Researcher: The target is a putative tail fiber protein from unclassified Caudoviricetes, possibly one domain of it.

Target sequence: MSVLLKNNARTTLATAISSVDTLIRVRVGHGDMFPTPTKPEEWFPVTIEDESGNIEVCRASLRNGDAISVQRGAEGSQARAFIAGAAVELRLTAGALADLKGMGGAGKLLLNITDAKLEGQ

Starting minibinder: MKKYYVKGMAEGYPVEIAEIEANSIEEAAEKAIEAVKEYYKSKGLKFESISKPKYDTKYKSEKNPPISFEVLSNGKTIFIGIRVSEED

Computed backbone of the complex, before any changes:
């Protein structure tokens, strides 16, 4: 219900960011590779990785075009600076999987059915 | 008349700034600007400037009229988004 996913969302930073910036910009025209949150509870994971292998996991709450608003340093990662050209990708994370397990009404119904079936493990 | 929610960032975290009612996307943008100013004032956050509204033409519809603003706070650009509230 909350997390949004989309295949093949991969691009690069158009502008450098500091460890505290919450607005990232991706290459012109690449924002459409990423989901568009339309409800307050919707979000998507964003991973930023540079050529030195430094990795940060962020959580995106808003996107309009190529501008993405993110919470930095999510899921135990450390917020840090990245230069323009760093990779920006939607990767399935542990937090995204945990959110999918708690899917709304359909998830509730499935969990009840699964609980009955799981008693037979 | 539709309901819109105004979402932004404060102190590195997403925040729900306001829920507003408006008869048009232009009216929603005007009310959102005032709600953002009031939010920053009430929270003691620095408010240096706010951009003109940007409308996402790909999603230009009555049901989902995405509007965005950029607020300058402590020399940093903060993204504000306005979306139609979920009703169904």
């Amino acid at each position: 219900m909350s997390v949004l996913l989309k295949n093949n969302a991969r691009t690069t930073l158009a502008t450098a960011i500091s460890s505290v910036d919450t607005l990232i910009r991706v290459r012109v025209g690449h924002g459409d590779m990423f989901p568009t949150p339309t409800k307050p509870e919707e979000w998507f994971p964003v991973t930023i990785e540079d050529e030195s292998g430094n990795i940060e996991v962020c959580r995106a709450s808003l996107r309009n075009g190529d501008a993405i608003s993110v919470q930095r340093g999510a899921e135990g990662s450390q917020a840090r600076a990245f230069i323009a050209g760093a990779a920006v990708e939607l990767r399935l994370t542990a937090g995204a999987l945990a959110d999918l397990k708690g899917m709304g009404g359909a998830g509730k119904l499935l969990l009840n059915i699964t609980d009955a079936k799981l008693e037979g493990q | 008349m539709k309901k819109y929610y105004v979402k932004g960032m404060a102190e590195g975290y997403p925040v729900e700034i306001a829920e507003i009612e408006a008869n048009s996307i232009e009216e929603a943008a005007e009310k959102a600007i005032e709600a953002v100013k009031e939010y920053y004032k009430s929270k003691g956050l620095k408010f240096e400037s706010i951009s003109k509204p940007k409308y996402d033409t790909k999603y230009k519809s009555e049901k989902n009229p995405p509007i965005s603003f950029e607020v300058l706070s402590n020399g940093k650009t903060i993204f504000i988004g306005i979306r139609v509230s979920e009703e169904d």

Modeller: All structures and outcomes here are computed, with nothing measured in a laboratory.

Researcher: The first step is Tyr5Trp/Arg83Asn in the binder. Tyr5 lies against target Thr38, Lys39 and Pro40, and Arg83 hydrogen-bonds to target Arg63's backbone.

Modeller: Predicted binding is unchanged, so the starting design stays. Trp5 touches only target Pro40, and Asn83 meets Thr38. Both positions lose their backbone hydrogen bonds.

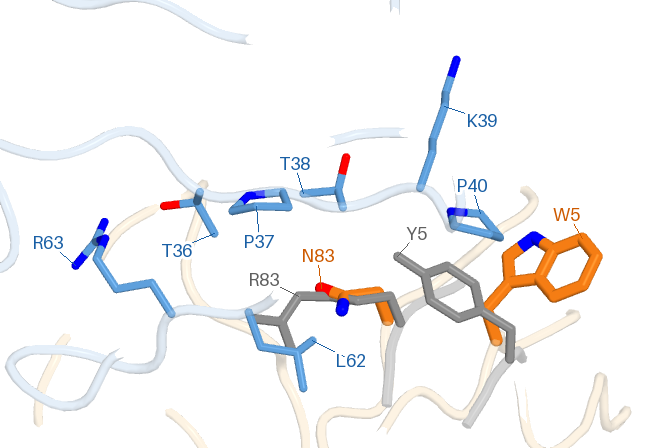
Tyr5Trp/Arg83Asn near target Thr38, Pro40 and Arg63, with old side chains gray, new ones orange and target residues blue. In every panel, a dashed line is a polar contact in that particular model; the description keeps to bonds found in a majority of the models.

Researcher: What about Met9Gln/Lys54His? Met9 touches target Thr22, and Lys54 sits near the similarly charged target Arg25.

Modeller: That ranks worse and is dropped. Gln9 adds hydrogen bonds to target Ser69 and Val70's backbone, while His54 grazes Asn64. These contacts don't explain the decline.

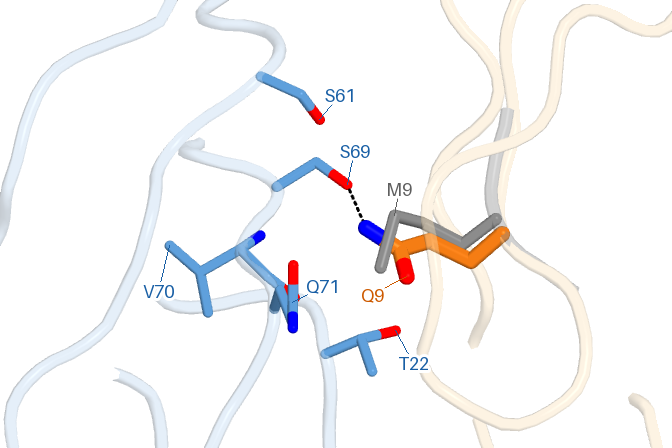
Met9Gln beside target Thr22, Ser69 and Val70.

Researcher: And Arg83His/Glu86Lys? Arg83 bonds to target Arg63's backbone, and Glu86 rests on target Lys39.

Modeller: Predicted binding is greatly reduced, with no reliable docking. Histidine may be too short for that bond, or Lys86 may repel target Lys39.

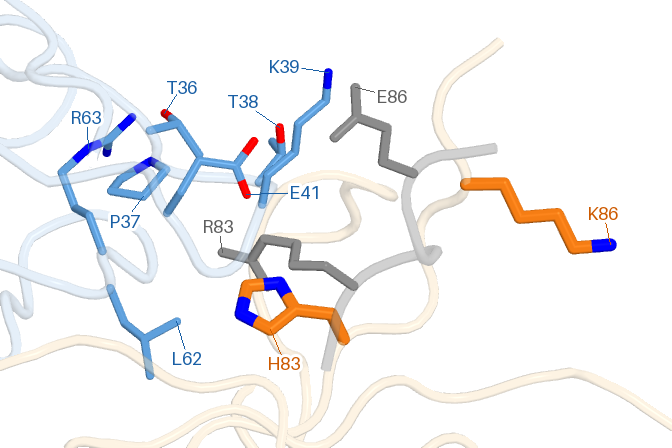
Arg83His/Glu86Lys near target Lys39 and Arg63.

Researcher: Next is Lys58Arg/Thr77Asn. Lys58 forms a salt bridge with target Asp32, and Thr77 touches target Leu23.

Modeller: It ranks far lower, and the binder's placement becomes uncertain. Arginine keeps the charge, so I suspect polar asparagine beside the target's leucine, though neither mutation is isolated.

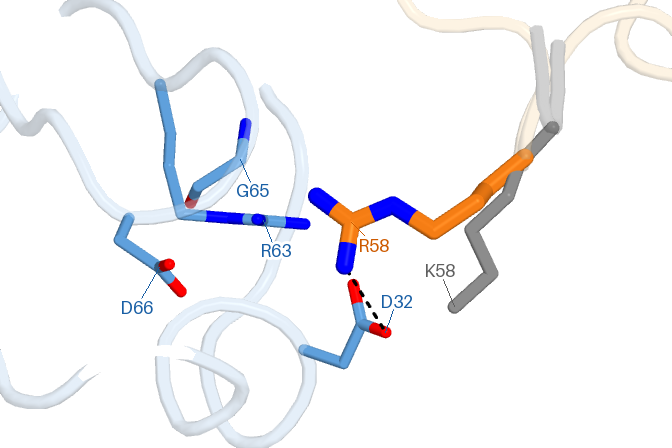
Lys58Arg near target Asp32.

Researcher: What does Tyr5Trp do alone, replacing the ring against target Thr38, Lys39 and Pro40?

Modeller: It is predicted to bind more tightly and becomes the best design so far. Trp5 keeps those neighbours, bonds to Thr38's backbone and reaches target Leu62, probably burying more nonpolar surface. Arg83Asn apparently cancelled this gain earlier.

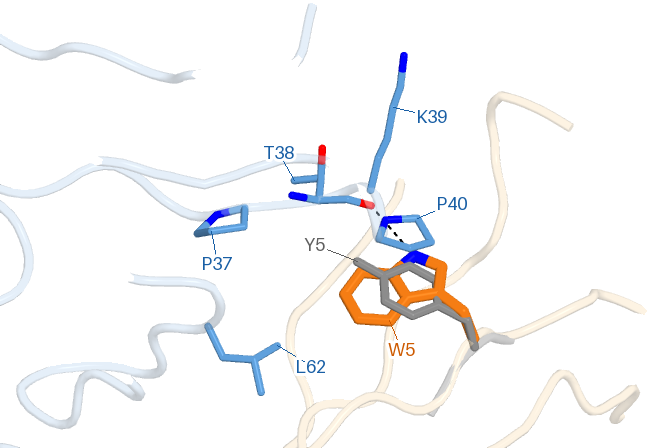
Tyr5Trp among target Thr38, Lys39, Pro40 and Leu62.

Researcher: And Met9Gln alone? Met9 now touches target Thr22 and Gln71.

Modeller: That ranks lower, so methionine stays. Gln9 keeps target Thr22 and bonds to Val70's backbone, but loses Gln71. The bond may not repay the cost of taking an amide out of water.

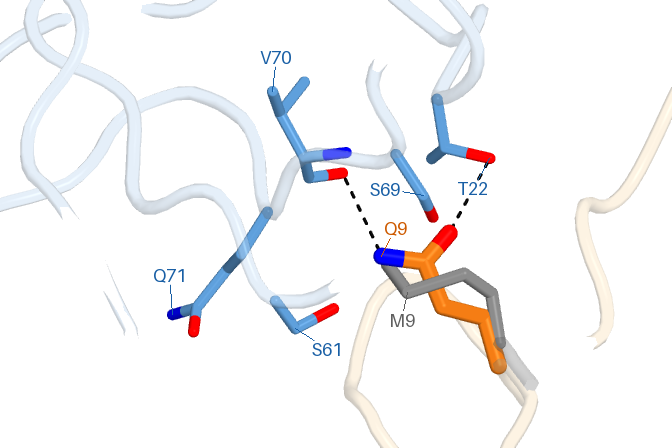
Met9Gln near target Thr22, Val70 and Gln71.

Researcher: Then comes Glu16Ala/Tyr55His. Glu16 lies against target Pro40, and Tyr55 brushes target Asn64.

Modeller: The pair is predicted to impair binding severely, leaving no dependable pose. Alanine may uncover the proline, or losing Tyr55 may unsettle its loop.

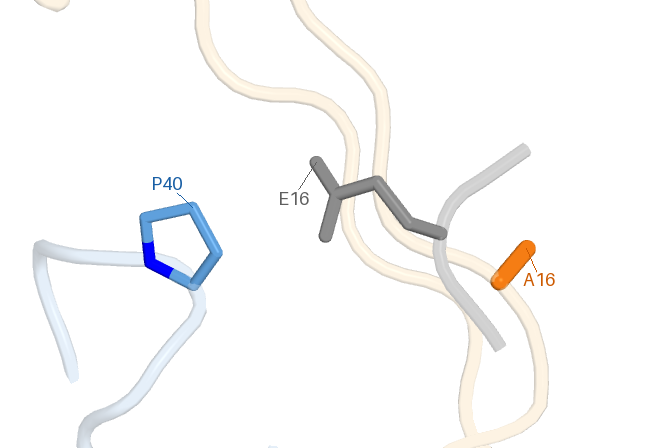
Glu16Ala near target Pro40, with the variant laid onto the earlier pose.

Researcher: How about Lys76Asn/Ile80Trp? Lys76 just reaches target Val20, and Ile80 just reaches target Leu62.

Modeller: It ranks much worse. Asn76 grazes target Asp21, Trp80 remains marginal at Leu62, and binder Met9 gains target Val70. Such small changes explain little, though bulky tryptophan might strain the binder's fold.

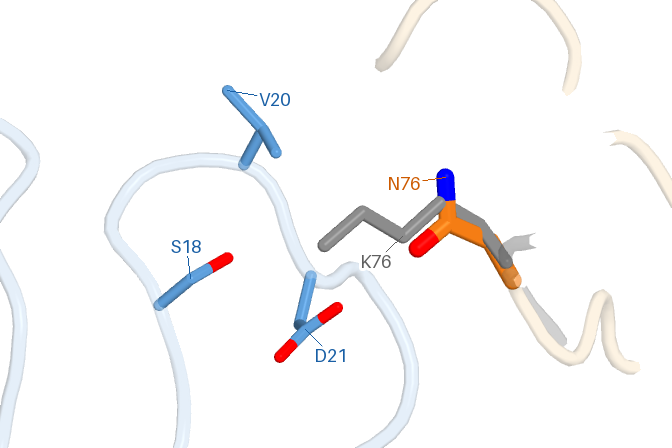
Lys76Asn near target Val20 and Asp21.

Researcher: Consider Asn64Gln/Gly81Glu. The binder's Asn64 has no lasting target contact, and Gly81 skims target Leu62.

Modeller: Predicted binding is sharply reduced, and no convincing complex forms. A charged group crowded against that leucine is a plausible cause, but Gln64 could contribute.

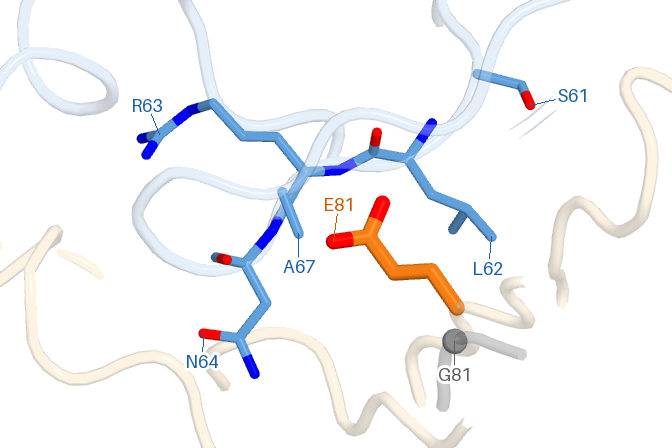
Gly81Glu near target Leu62, with the variant laid onto the earlier pose.

Researcher: What about Tyr13Val/Phe79Met? Tyr13 touches target Gln71, while Phe79 sits among target Leu23, Leu62, Arg63, Asn64, Ala67 and Ser69.

Modeller: Predicted binding is improved, and both mutations carry forward. Met79 fills the same patch, trading target Asn64 for Ile68. Val13 mostly leaves target Gln71, which binder Pro14 now meets. Flexible methionine may fit better than a rigid ring, though either mutation could be responsible.

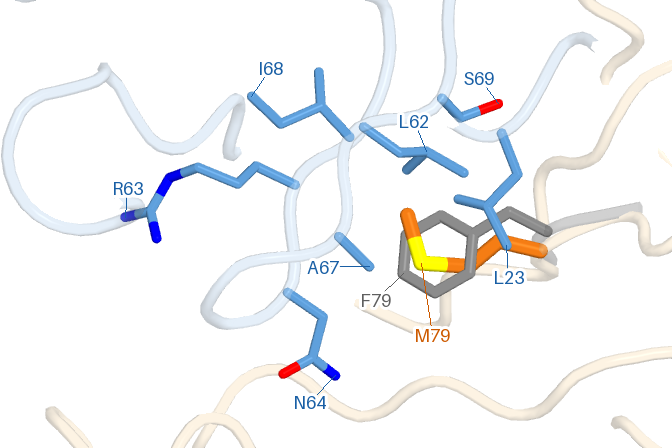
Phe79Met among target Leu23, Leu62, Ala67 and Ile68.

Researcher: Next, Asp56Tyr/Glu70Tyr. Asp56 pairs with target Arg63, bonds to Asn64 and Gly65, and lies near negative Asp32. Glu70 touches target Leu23 and pairs with Arg25.

Modeller: It ranks about the same and isn't kept. Tyr56 bonds to target Asp32 and rests on Asn64 and Gly65, Tyr70 keeps Leu23, and binder Lys58 pairs with Asp32. These contacts and relieved repulsion may offset the lost salt bridges.

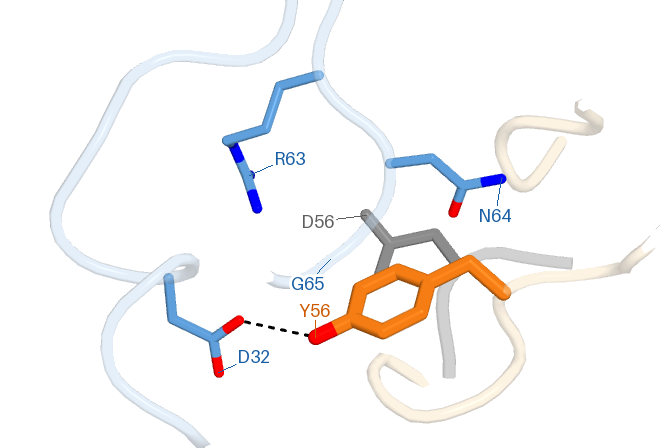
Asp56Tyr near target Asp32, Asn64 and Gly65.

Researcher: And Tyr59Met, where the tyrosine hardly reaches target Thr36?

Modeller: Predicted binding is unchanged, so tyrosine stays. Met59 is equally peripheral, which probably explains it, although binder Lys58 again pairs with target Asp32.

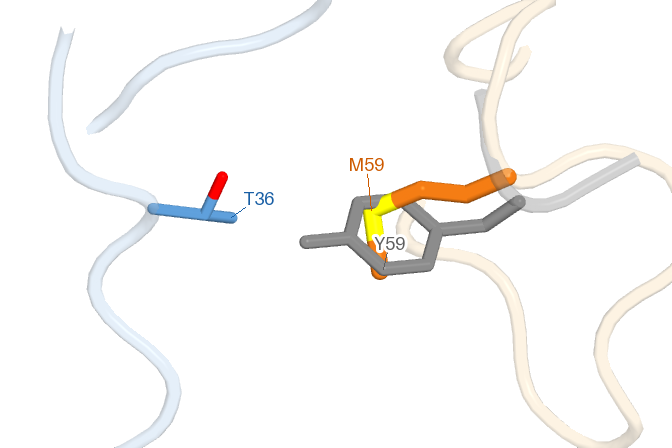
Tyr59Met near target Thr36.

Researcher: What happens with Ser68Leu? Ser68 touches and hydrogen-bonds to target Asn64.

Modeller: The variant is predicted to bind more weakly. Leucine keeps the contact but cannot make that bond. Binder Lys54 and Asp56 also lose bonds to target Asn64 and Gly65, and Met79 loses Arg63. Despite Lys58 pairing with target Asp32, a small polar side chain seems preferable here.

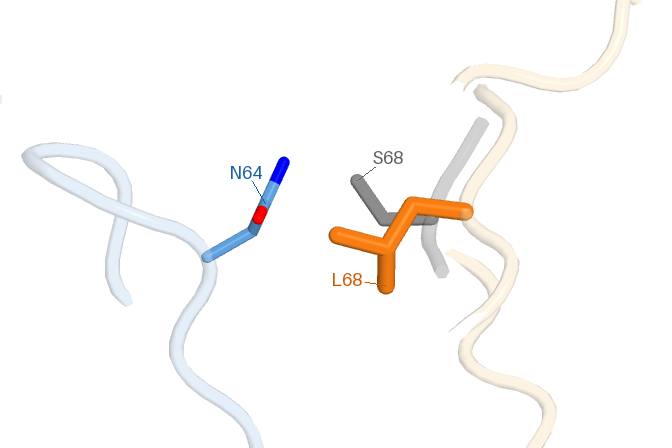
Ser68Leu beside target Asn64.

Researcher: Now Trp5Phe/Lys76Leu. Trp5 spans target Thr38 through Pro40 and Leu62, and Lys76 skims target Val20.

Modeller: The ranking holds level, so neither is adopted. Phe5 loses target Leu62 and the Thr38 bond, and binder Met79 loses target Ile68. Leu76 settles against target Val20, perhaps compensating.

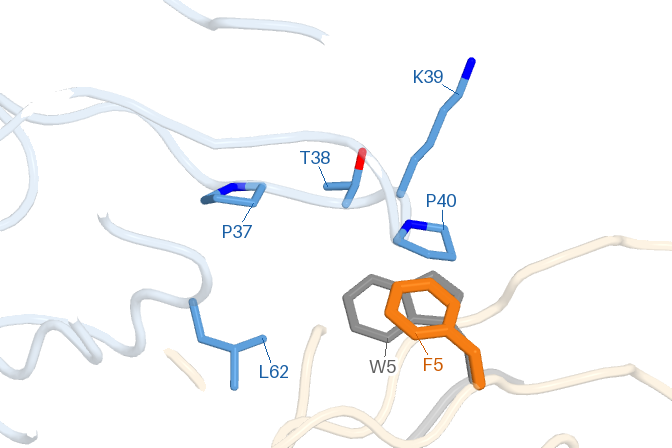
Trp5Phe near target Thr38, Pro40 and Leu62.

Researcher: And Ile78Val/Met79His? Ile78 brushes target Thr22, while Met79 fills the patch around target Leu23, Leu62 and Ala67.

Modeller: That ranks far worse. Val78 still brushes target Thr22, but His79 retains only Leu23. Bonds to target Asn64 and Gly65 vanish, although contacts with Thr36 and Asp21 appear. Polar histidine probably suits this greasy patch poorly.

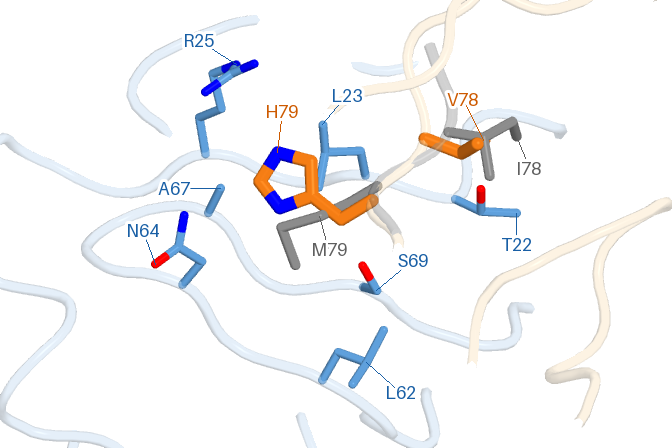
Ile78Val/Met79His near target Thr22, Leu23 and Leu62.

Researcher: What about Pro14Val/Ile67Arg? Pro14 rests on target Ser61 and Gln71, and Ile67 grazes target Asn64.

Modeller: It is predicted to bind much more weakly. Val14 only brushes target Leu109 through Leu111, Arg67 finds no stable partner, and binder Trp5 loses target Leu62 and its Thr38 bond. Either mutation might distort the binder's sheet.

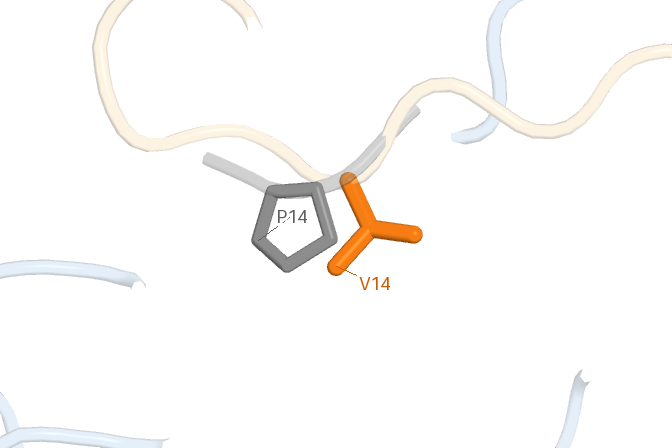
Pro14Val, with the old binder laid onto the new pose and no target residue close enough to draw.

Researcher: Then Thr77Pro/Gly81Thr. Thr77 touches target Leu23, and Gly81 hardly meets target Leu62.

Modeller: This ranks higher and becomes the best design so far. Pro77 keeps target Leu23, and Thr81 presses against Leu62. Binder Tyr59 gains a bond to target Asp32, while contacts shift around Asn64 and Ser69. Threonine favors strands and may fill a gap, but the credit can't be divided.

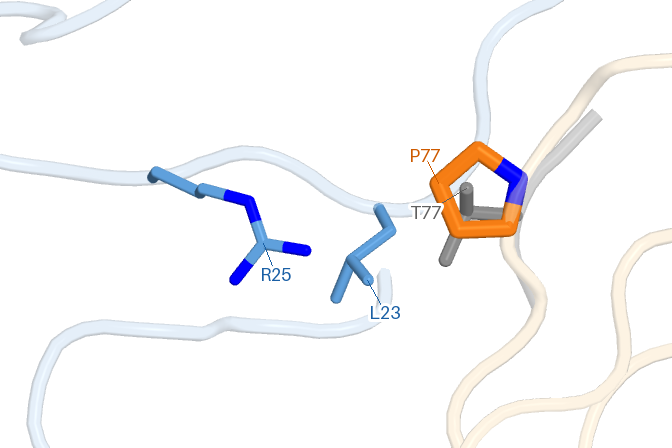
Thr77Pro beside target Leu23 and Arg25.

Researcher: What does Glu70Asp do? Glu70 forms a salt bridge with target Arg25.

Modeller: Predicted binding is drastically reduced, with no trustworthy pose. Aspartate may be too short for the bridge, but Tyr70 lacked it too and was tolerated alongside Tyr56. Lost reach toward target Leu23, or aspartate's poor fit in strands, may also matter.

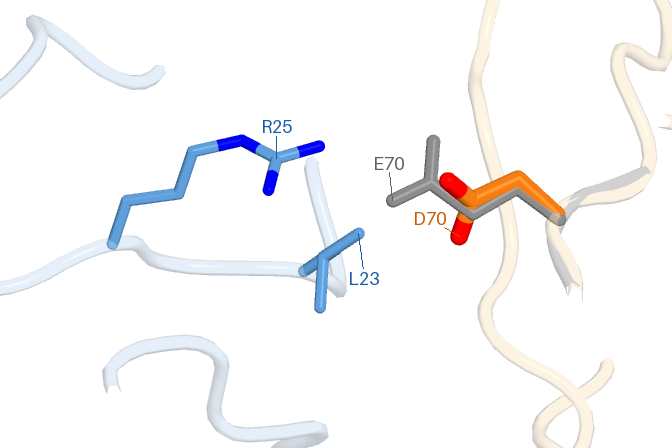
Glu70Asp near target Leu23 and Arg25, with the variant laid onto the earlier pose.

Researcher: And Trp5Tyr/Ala35Ile? Trp5 bonds to target Thr38's backbone and covers Lys39, Pro40 and Leu62. Ala35, in the binder's helix, makes no regular target contact.

Modeller: It ranks far lower, without a settled pose. Tyr5 docked in the starting design, so I suspect Ile35 also crowds the binder's fold, though that isn't isolated.

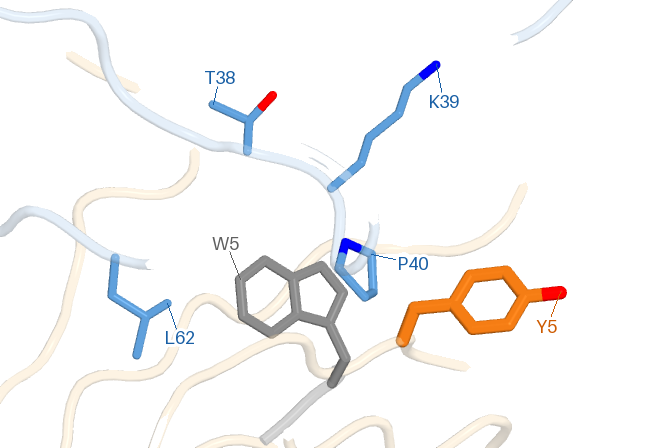
Trp5Tyr near target Thr38, Pro40 and Leu62, with the variant laid onto the earlier pose.

Researcher: Which design is best overall?

Modeller: The one carrying Tyr5Trp/Tyr13Val/Thr77Pro/Phe79Met/Gly81Thr. It ranks far better than the start, with a confidently predicted interface.

Final sequence: MKKYWVKGMAEGVPVEIAEIEANSIEEAAEKAIEAVKEYYKSKGLKFESISKPKYDTKYKSEKNPPISFEVLSNGKPIMITIRVSEED

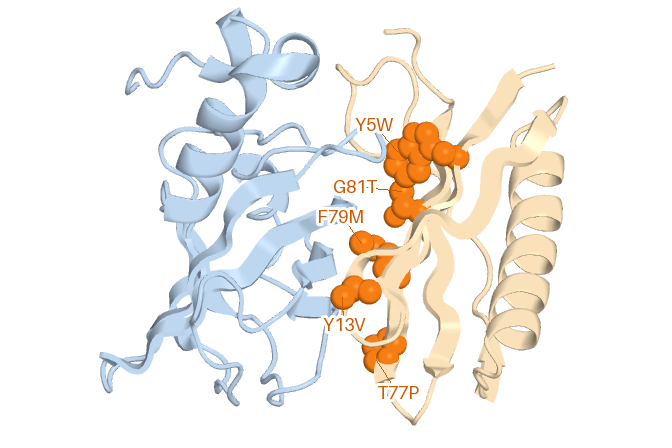
The final complex, target pale blue and binder pale orange, with side chains that differ from the start as orange spheres.

Researcher: What does this target want from a binder?

Modeller: The predictions favor nonpolar packing around target Leu23, Leu62 and Pro40. At binder position 5 that means a large aromatic, preferably tryptophan. Methionine suits position 79 in the central patch, flanked by compact Pro77 and Thr81, although those arrived in paired mutations. Position 9 prefers methionine to glutamine against target Thr22.

Around this core, the predictions favor Ser68 bonding to target Asn64 and Glu70 reaching target Arg25. Pro14, Glu16 and Arg83 look worth keeping, on less direct evidence. They disfavor leucine at 68 and aspartate at 70 and, more tentatively, histidine at 79, asparagine at 77, glutamate at 81 and added bulk at 35 or 80.